# Refining a nanobody against a FeoA domain protein

The target is a FeoA domain protein from the Terrabacteria group, part of a family associated with bacterial ferrous iron uptake.

Target sequence: MPLVVVPMGKGVQISKLRVDDKTKRHLANLGILPGEIITLISESSGDLIIKVRGSKLAINKDLAIKIFVN

Starting nanobody sequence: EVQLVESGGGVVQPGRSLRLSCAASGFTLSDNIMHWVRQAPGKGLEWIGNISVSGSTHYNPSLKSLVTISRDDSTNTLYLQMNSLRAEDTAIYYCARDAHPGIYVVGDIDNLDSWGKGTLVTVSS

Modelled complex:
């Protein structure tokens, strides 16, 4: 299911990324790749705040809709 | 060619306000996440804040009440408004582009791929 519909505070596992190869490499460098656990922390002004391996990341909605979880 | 040119620095008295500009060329500011970062003499780099593609802003909590980031899409220019300046705000101020327009690590400057040369702000009586 899309990351954007996941309940806040629940750890979820990334299943796939519907993005180009450049974006896929960038996300992987930040720890965002299939199999990783991420947590949706909050939503602010069209951005999602997520936690991955102890780091907080801000992700805009245009990218977030392309991230899918189990 | 990507270029960022900061301006508006100089000597100002404590308590005054100052607006810095960052003129961008070679790319569209509104398609990117843009950051302001500063470095005080003898100190490390300190993240000030950013403006996202959507126009949303996020700030270093220690500076949030003192700064405002904005941009003018028609002139491709990023701004940093600073109020109630103090001596500790003396620094070189940089604008920088995030490596990706859709995601950044909050408060981290390790993924900024293009930097300006900086503009010096000296707060002195």
């Amino acid at each position: 299911m899309p990351l954007v519909v996941v309940p806040m505070g629940k750890g979820v596992q990334i299943s796939k990324l519907r993005v180009d190869d450049k974006t896929k490499r960038h996300l992987a460098n930040l720890g965002i790749l299939p199999g990783e656990i991420i947590t949706l922390i909050s939503e602010s002004s069209g951005d999602l705040i997520i936690k991955v391996r102890g780091s907080k990341l801000a992700i805009n909605k245009d990218l977030a809709i392309k991230i899918f979880v189990n | 060619e990507v270029q960022l040119v900061e301006s508006g620095g100089g000597v100002v008295q404590p308590g005054r306000s100052l607006r810095l500009s960052c003129a961008a060329s070679g790319f569209t500011l509104s398609d990117n996440i843009m950051h302001w970062v500063r470095q005080a003499p003898g100190k490390g780099l300190e993240w000030i804040g950013n403006i996202s593609v959507s126009g949303s802003t996020h700030y270093n909590p220690s500076l949030k009440s003192l700064v405002t980031i904005s941009r003018d899409d028609s002139t491709n220019t990023l701004y940093l408004q600073m109020n109630s300046l103090r001596a500790e705000d003396t620094a070189i101020y940089y604008c920088a582009r995030d490596a990706h327009p859709g995601i950044y690590v909050v408060g981290d400057i390790d993924n900024l791929d293009s930097w300006g040369k900086g503009t010096l702000v000296t707060v002195s009586s």

Residues are numbered sequentially along each chain, not by an antibody scheme. The site on the target includes a strand running from Ser55 to Asn60, whose Leu57 and Ile59 form a hydrophobic patch with helical Leu27, Leu30 and Leu63. Thr23 and His26 offer polar groups nearby, and a loop from Ser44 to Gly46 leads into Asp47.

The nanobody's CDR3 loop lies along the strand, with backbone hydrogen bonds from Gly102, Tyr104 and Val106 to target Asn60, Ala58 and Lys56, respectively. Its CDR2 loop meets the target around Ser45 and Asp47. All structures and binding outcomes here come from computation, not measurement.

## Trial 1: I103Y

The I103Y swap in CDR3 is predicted to impair binding. Binder Ile103 nestles among target Leu27, Leu30, Leu57, Ile59 and Leu63, whereas the tyrosine variant cannot be placed reliably. A long aromatic side chain with a polar tip probably fits this aliphatic patch poorly. The starting sequence remains the working design.

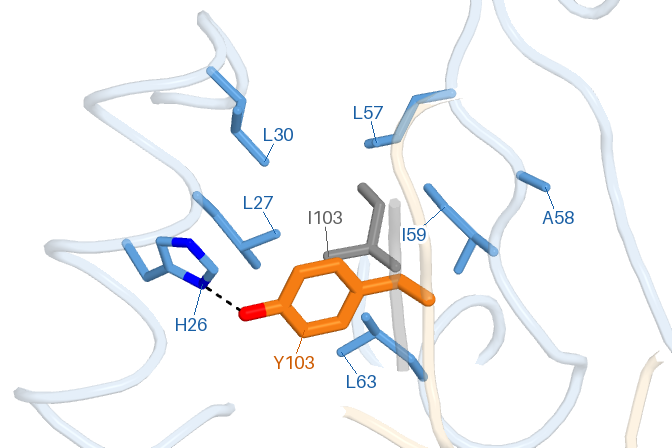
I103Y is shown with the old side chain in gray, the new one in orange, and target residues, including Leu27, Leu30 and Ile59, in blue. The close-ups each come from a single predicted structure, whose polar contacts are dashed; the description keeps to bonds found in a majority of the models.

## Trial 2: S56D and V106I

Together, S56D in CDR2 and V106I in CDR3 are expected to help greatly. Binder Ser56 hydrogen-bonds to the backbone of target Ser45. Asp56 instead bonds to target Ser44 and Ser45 and to the backbone of Gly46 and Asp47. A carboxylate suits this loop's hydrogen-bond donors, although it also rests against the like-charged Asp47. Binder Ser54 gains contact with target Gly46.

The larger Ile106 keeps valine's contacts with target Lys56 and Leu57 and also reaches Ile49 and Ala58. This trial cannot divide the credit, and both swaps enter the working design.

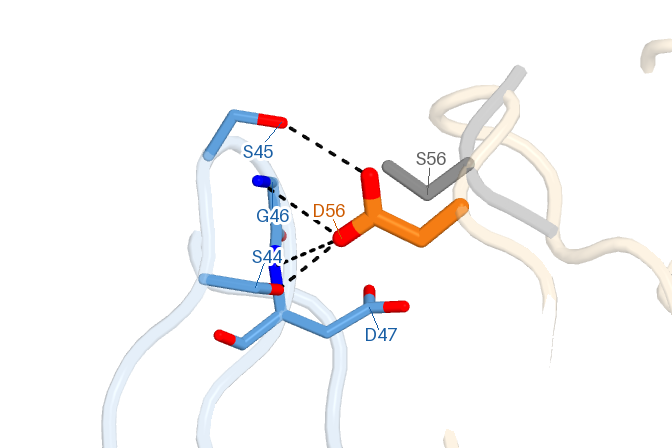
S56D is shown beside target Ser44, Ser45, Gly46 and Asp47.

## Trial 3: S52K and I106E

Combining S52K with I106E is predicted to impair binding severely. In the working design, CDR2 Ser52 hydrogen-bonds to target Asp47, and Ile106 lies against a largely nonpolar surface. The variant has no dependable modelled arrangement. Lysine may be too long for serine's place, or glutamate may bury a charge beside target Ile49 and Leu57. Neither swap is kept.

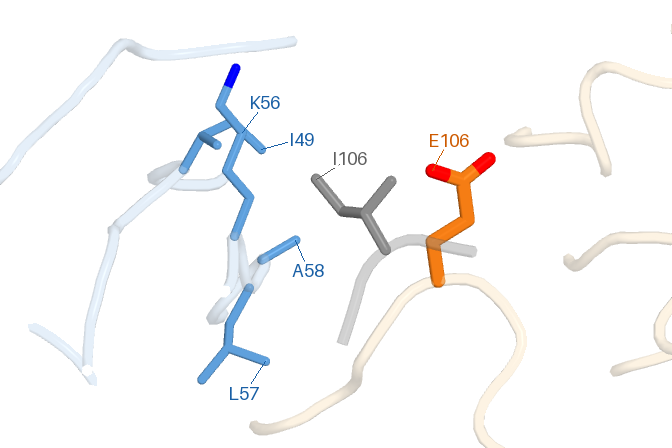
I106E is shown with target Ile49, Lys56, Leu57 and Ala58.

## Trial 4: Y104I and V105Y

The CDR3 swaps Y104I and V105Y are expected to hurt badly. Binder Tyr104 rests on target Ala58 and Val105 on target Leu57, but after the swaps the nanobody's placement is uncertain. Neighbouring side chains in a strand point to opposite faces, so reversing the aromatic and aliphatic order may mismatch either face. Both are dropped.

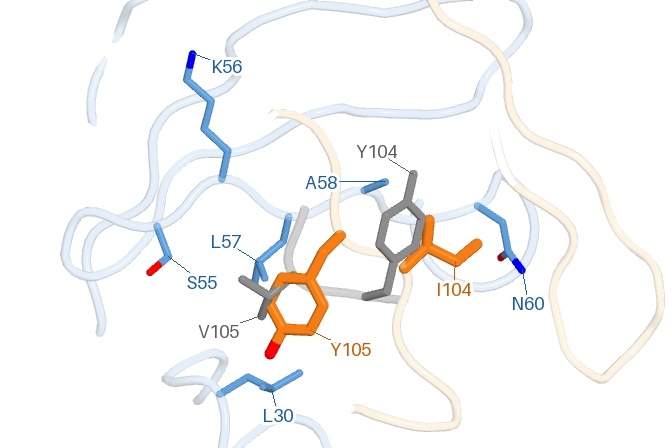
Y104I and V105Y appear with target residues including Leu30, Leu57 and Ala58.

## Trial 5: I106V

Restoring valine with I106V is predicted to impair binding sharply. The backbone bond to target Lys56 survives, as does packing against Lys56 and Leu57, but contact with Ile49 and Ala58 disappears. This isolates binder position 106: with Asp56 present, isoleucine's extra carbon matters, probably by covering more hydrophobic surface. Ile106 stays.

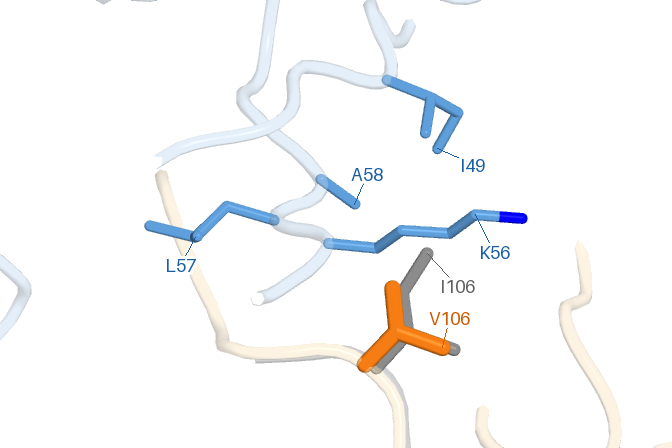
I106V is drawn against target Ile49, Lys56, Leu57 and Ala58.

## Trial 6: A99S and Y104V

Pairing A99S with Y104V in CDR3 is expected to hurt. Binder residue 99 only grazes target His26, whether alanine or serine. Val104 keeps the backbone bond to target Ala58 but loses the packing there, while binder His58 gains contact with that alanine. Losing the ring is a plausible cause, though the swaps are not separated. Neither is retained.

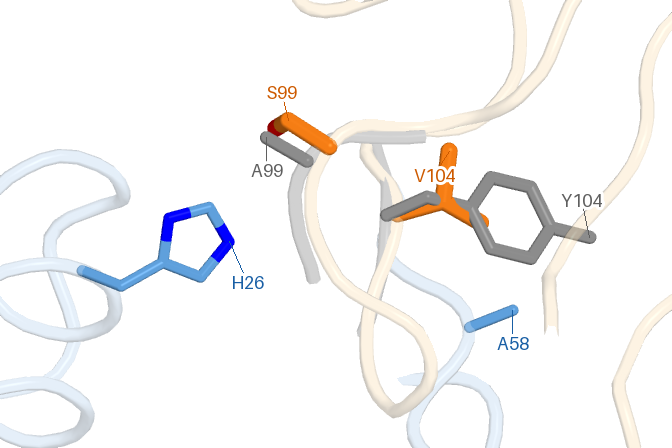
Y104V and A99S are shown with target His26 and Ala58.

## Trial 7: S54G

In CDR2, S54G is predicted to impair binding. Binder Ser54 sits against target Gly46, while glycine makes no lasting contact with the target. Removing the side chain may also loosen the binder's loop, making it costlier to hold in place. The working design keeps serine.

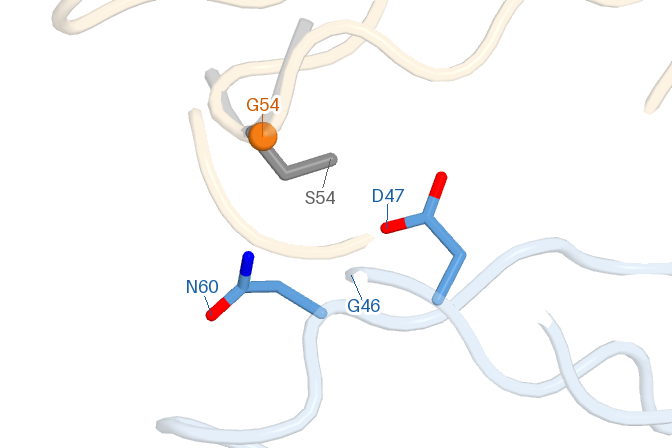
S54G appears with target Gly46, Asp47 and Asn60.

## Trial 8: G102T

The CDR3 swap G102T is expected to hurt. Threonine preserves glycine's backbone bond to target Asn60 and adds contact with Leu63, so an added contact need not be a gain. Its branched side chain may crowd the site or strain the binder's backbone. Gly102 stays.

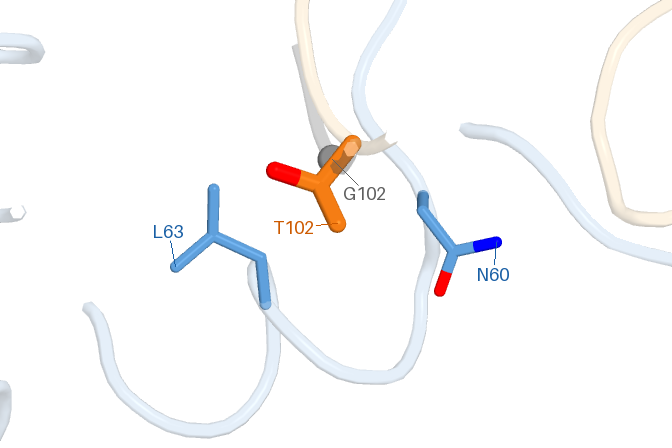
G102T is shown beside target Asn60 and Leu63.

## Trial 9: S52L and H100Y

With S52L and H100Y, predicted binding is heavily impaired. Binder Ser52 hydrogen-bonds to target Asp47, while CDR3 His100 bonds to target Thr23 and leans on His26. No trustworthy complex emerges for the variant. Leucine cannot replace serine's hydroxyl, and tyrosine may be too large for histidine's place, so either could be responsible. Both are discarded.

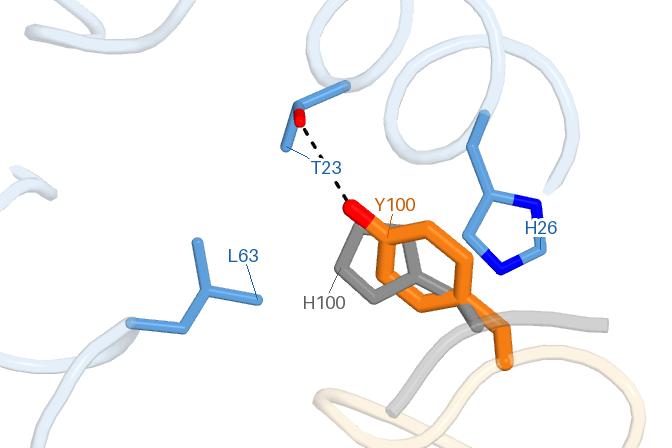
H100Y is drawn with target Thr23, His26 and Leu63.

## Trial 10: Y104F

Removing a hydroxyl with Y104F is predicted to improve binding greatly. Like tyrosine, binder Phe104 lies against target Ala58 and bonds to its backbone, while binder Ile106 loses its contact with that alanine. These contacts do not explain the gain. One possibility is that tyrosine's hydroxyl gives up water without finding a partner. Phe104 joins Asp56 and Ile106 in the working design.

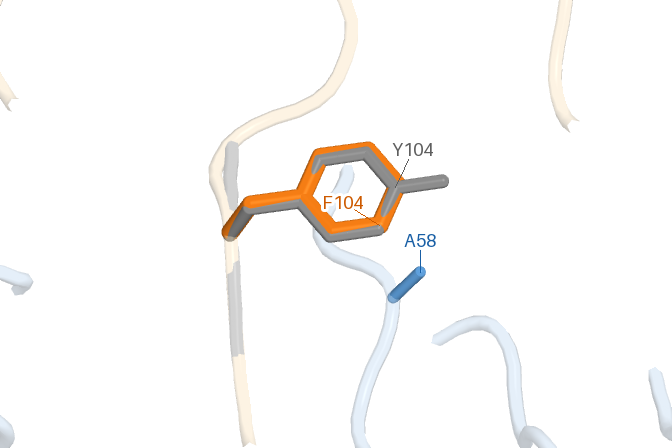
Y104F is shown next to target Ala58.

## Trial 11: H100L and I103N

H100L together with I103N is expected to hurt severely. The variant cannot be positioned with any certainty. Leucine lacks the polar atoms that let binder His100 bond to target Thr23, and asparagine would put an amide into the hydrophobic patch that Ile103 occupies. The latter looks especially costly, but the pair is tested as one, and neither is kept.

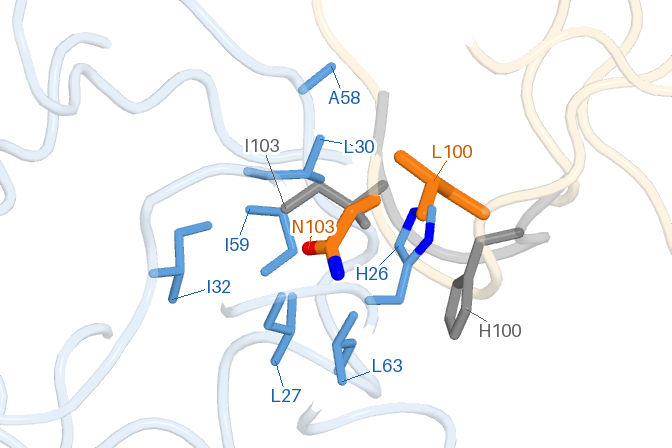
I103N and H100L are laid onto the earlier design's pose, with target residues including His26, Leu27, Leu30 and Ile59.

## Trial 12: S54I and G102F

Adding bulk through S54I and G102F is predicted to impair binding strongly. In the current working design, Ser54 touches target Gly46 and hydrogen-bonds to Asp47. Isoleucine touches both but cannot make that bond. Binder Phe102 keeps the backbone bond and presses against target Asn60 and Leu63, while binder His100 switches its hydrogen bond from target Thr23 to His26. Lost polar pairing and crowding may both contribute. The working design is unchanged.

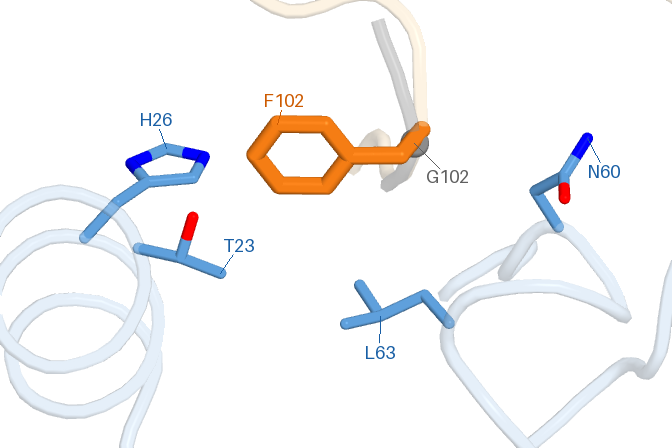
G102F appears among target Thr23, His26, Asn60 and Leu63.

## Trial 13: G102S

G102S is expected to leave binding about the same. Serine retains the backbone bond to target Asn60 and touches Leu63, and binder His100 again trades target Thr23 for His26. A small, unbranched side chain seems tolerable here, as does that change of partner. With no clear gain, glycine stays.

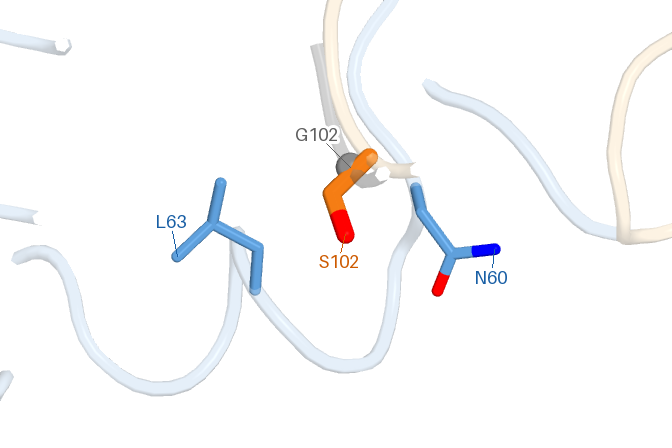
G102S is drawn beside target Asn60 and Leu63.

## Trial 14: G102I and I103L

The adjacent swaps G102I and I103L are expected to hurt considerably. Binder Ile102 keeps the backbone bond and touches target Leu63. Leu103 holds on to target Leu27, Leu30 and Ile59 but gives up Leu57 and Leu63 for His26. Binder His100 also loses its bond to target Thr23. Shape appears to matter as well as hydrophobicity, though neither swap can be blamed alone. Both are dropped.

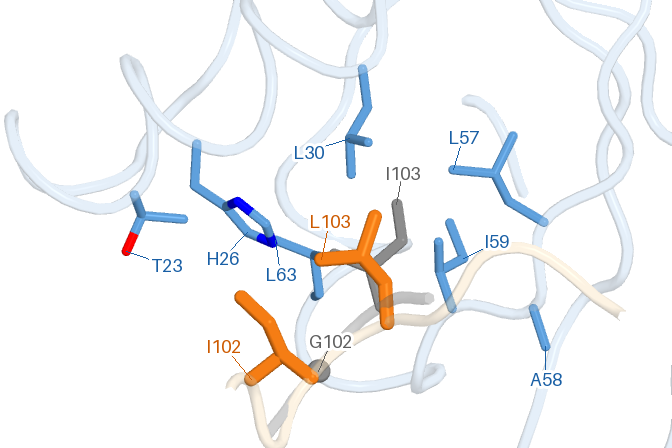
I103L and G102I are shown with target residues including His26, Leu30, Leu57, Ile59 and Leu63.

## Trial 15: G102V

On its own, G102V is predicted to impair binding greatly. Valine keeps the backbone bond and contacts target Asn60 and Leu63, but binder Ile103 loses Leu63 and binder His100 loses its bond to target Thr23. Valine and threonine both branch close to the backbone, unlike serine, which suggests that such bulk fits poorly here. Gly102 remains.

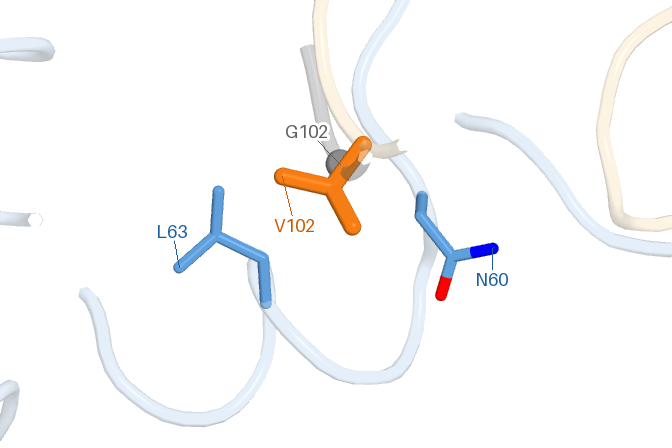
G102V appears next to target Asn60 and Leu63.

## Trial 16: G102F and F104W

Introducing G102F with F104W is expected to hurt. Binder Trp104 makes the same contacts with target Ala58 as phenylalanine, and Phe102 keeps its backbone bond while adding packing against target Asn60 and Leu63. Binder His100 loses its bond to target Thr23, and binder Asp56 trades packing against target Asp47 for further contact with Ser44 and Ser45. The larger rings may shift the whole interface. Neither swap is kept.

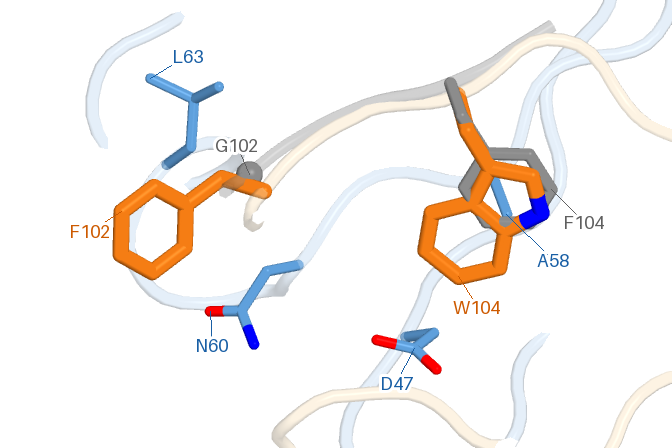
G102F and F104W are drawn with target Asp47, Ala58, Asn60 and Leu63.

## The resulting design: S56D, Y104F and V106I

The best design carries S56D, Y104F and V106I, and is predicted to bind far better than the starting nanobody, with a confidently modelled interface.

Final sequence: EVQLVESGGGVVQPGRSLRLSCAASGFTLSDNIMHWVRQAPGKGLEWIGNISVSGDTHYNPSLKSLVTISRDDSTNTLYLQMNSLRAEDTAIYYCARDAHPGIFVIGDIDNLDSWGKGTLVTVSS

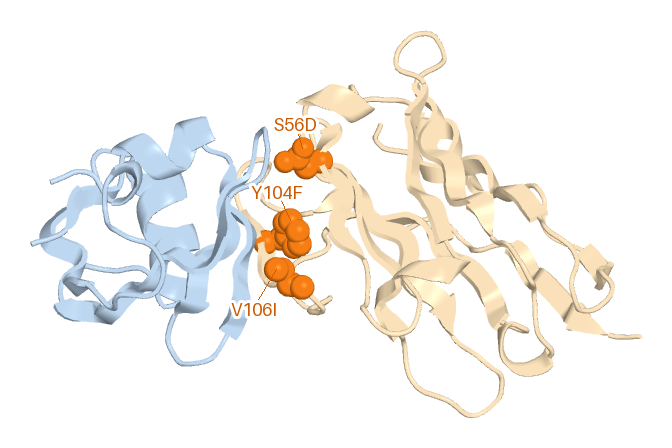
The final complex shows the target in pale blue and the binder in pale orange, with side chains that differ from the start as orange spheres.

## What this target wants from a binder

The predictions favor a CDR3 that pairs its backbone with the target's strand at Lys56, Ala58 and Asn60 and presents closely fitting nonpolar side chains. On the binder, that means isoleucine at 103 for the leucine-rich patch, phenylalanine at 104 over target Ala58, valine at 105 against target Leu57, and isoleucine at 106 to reach target Ile49. Binder position 102 does best when small, as glycine or serine.

Around this core, they favor polar partners. Binder His100 meets target Thr23 and His26, binder Ser52, Ser54 and His58 hydrogen-bond to target Asp47, and binder Asp56 engages the adjoining loop. Of these, only Ser54 is tested by a single swap.

The predictions argue against branched bulk at binder position 102, tyrosine at 103, and trimming Ser54 or Ile106. Paired swaps also suggest, less firmly, avoiding polar or charged side chains at 103 and 106 and hydrophobic replacements for Ser52, Ser54 or His100.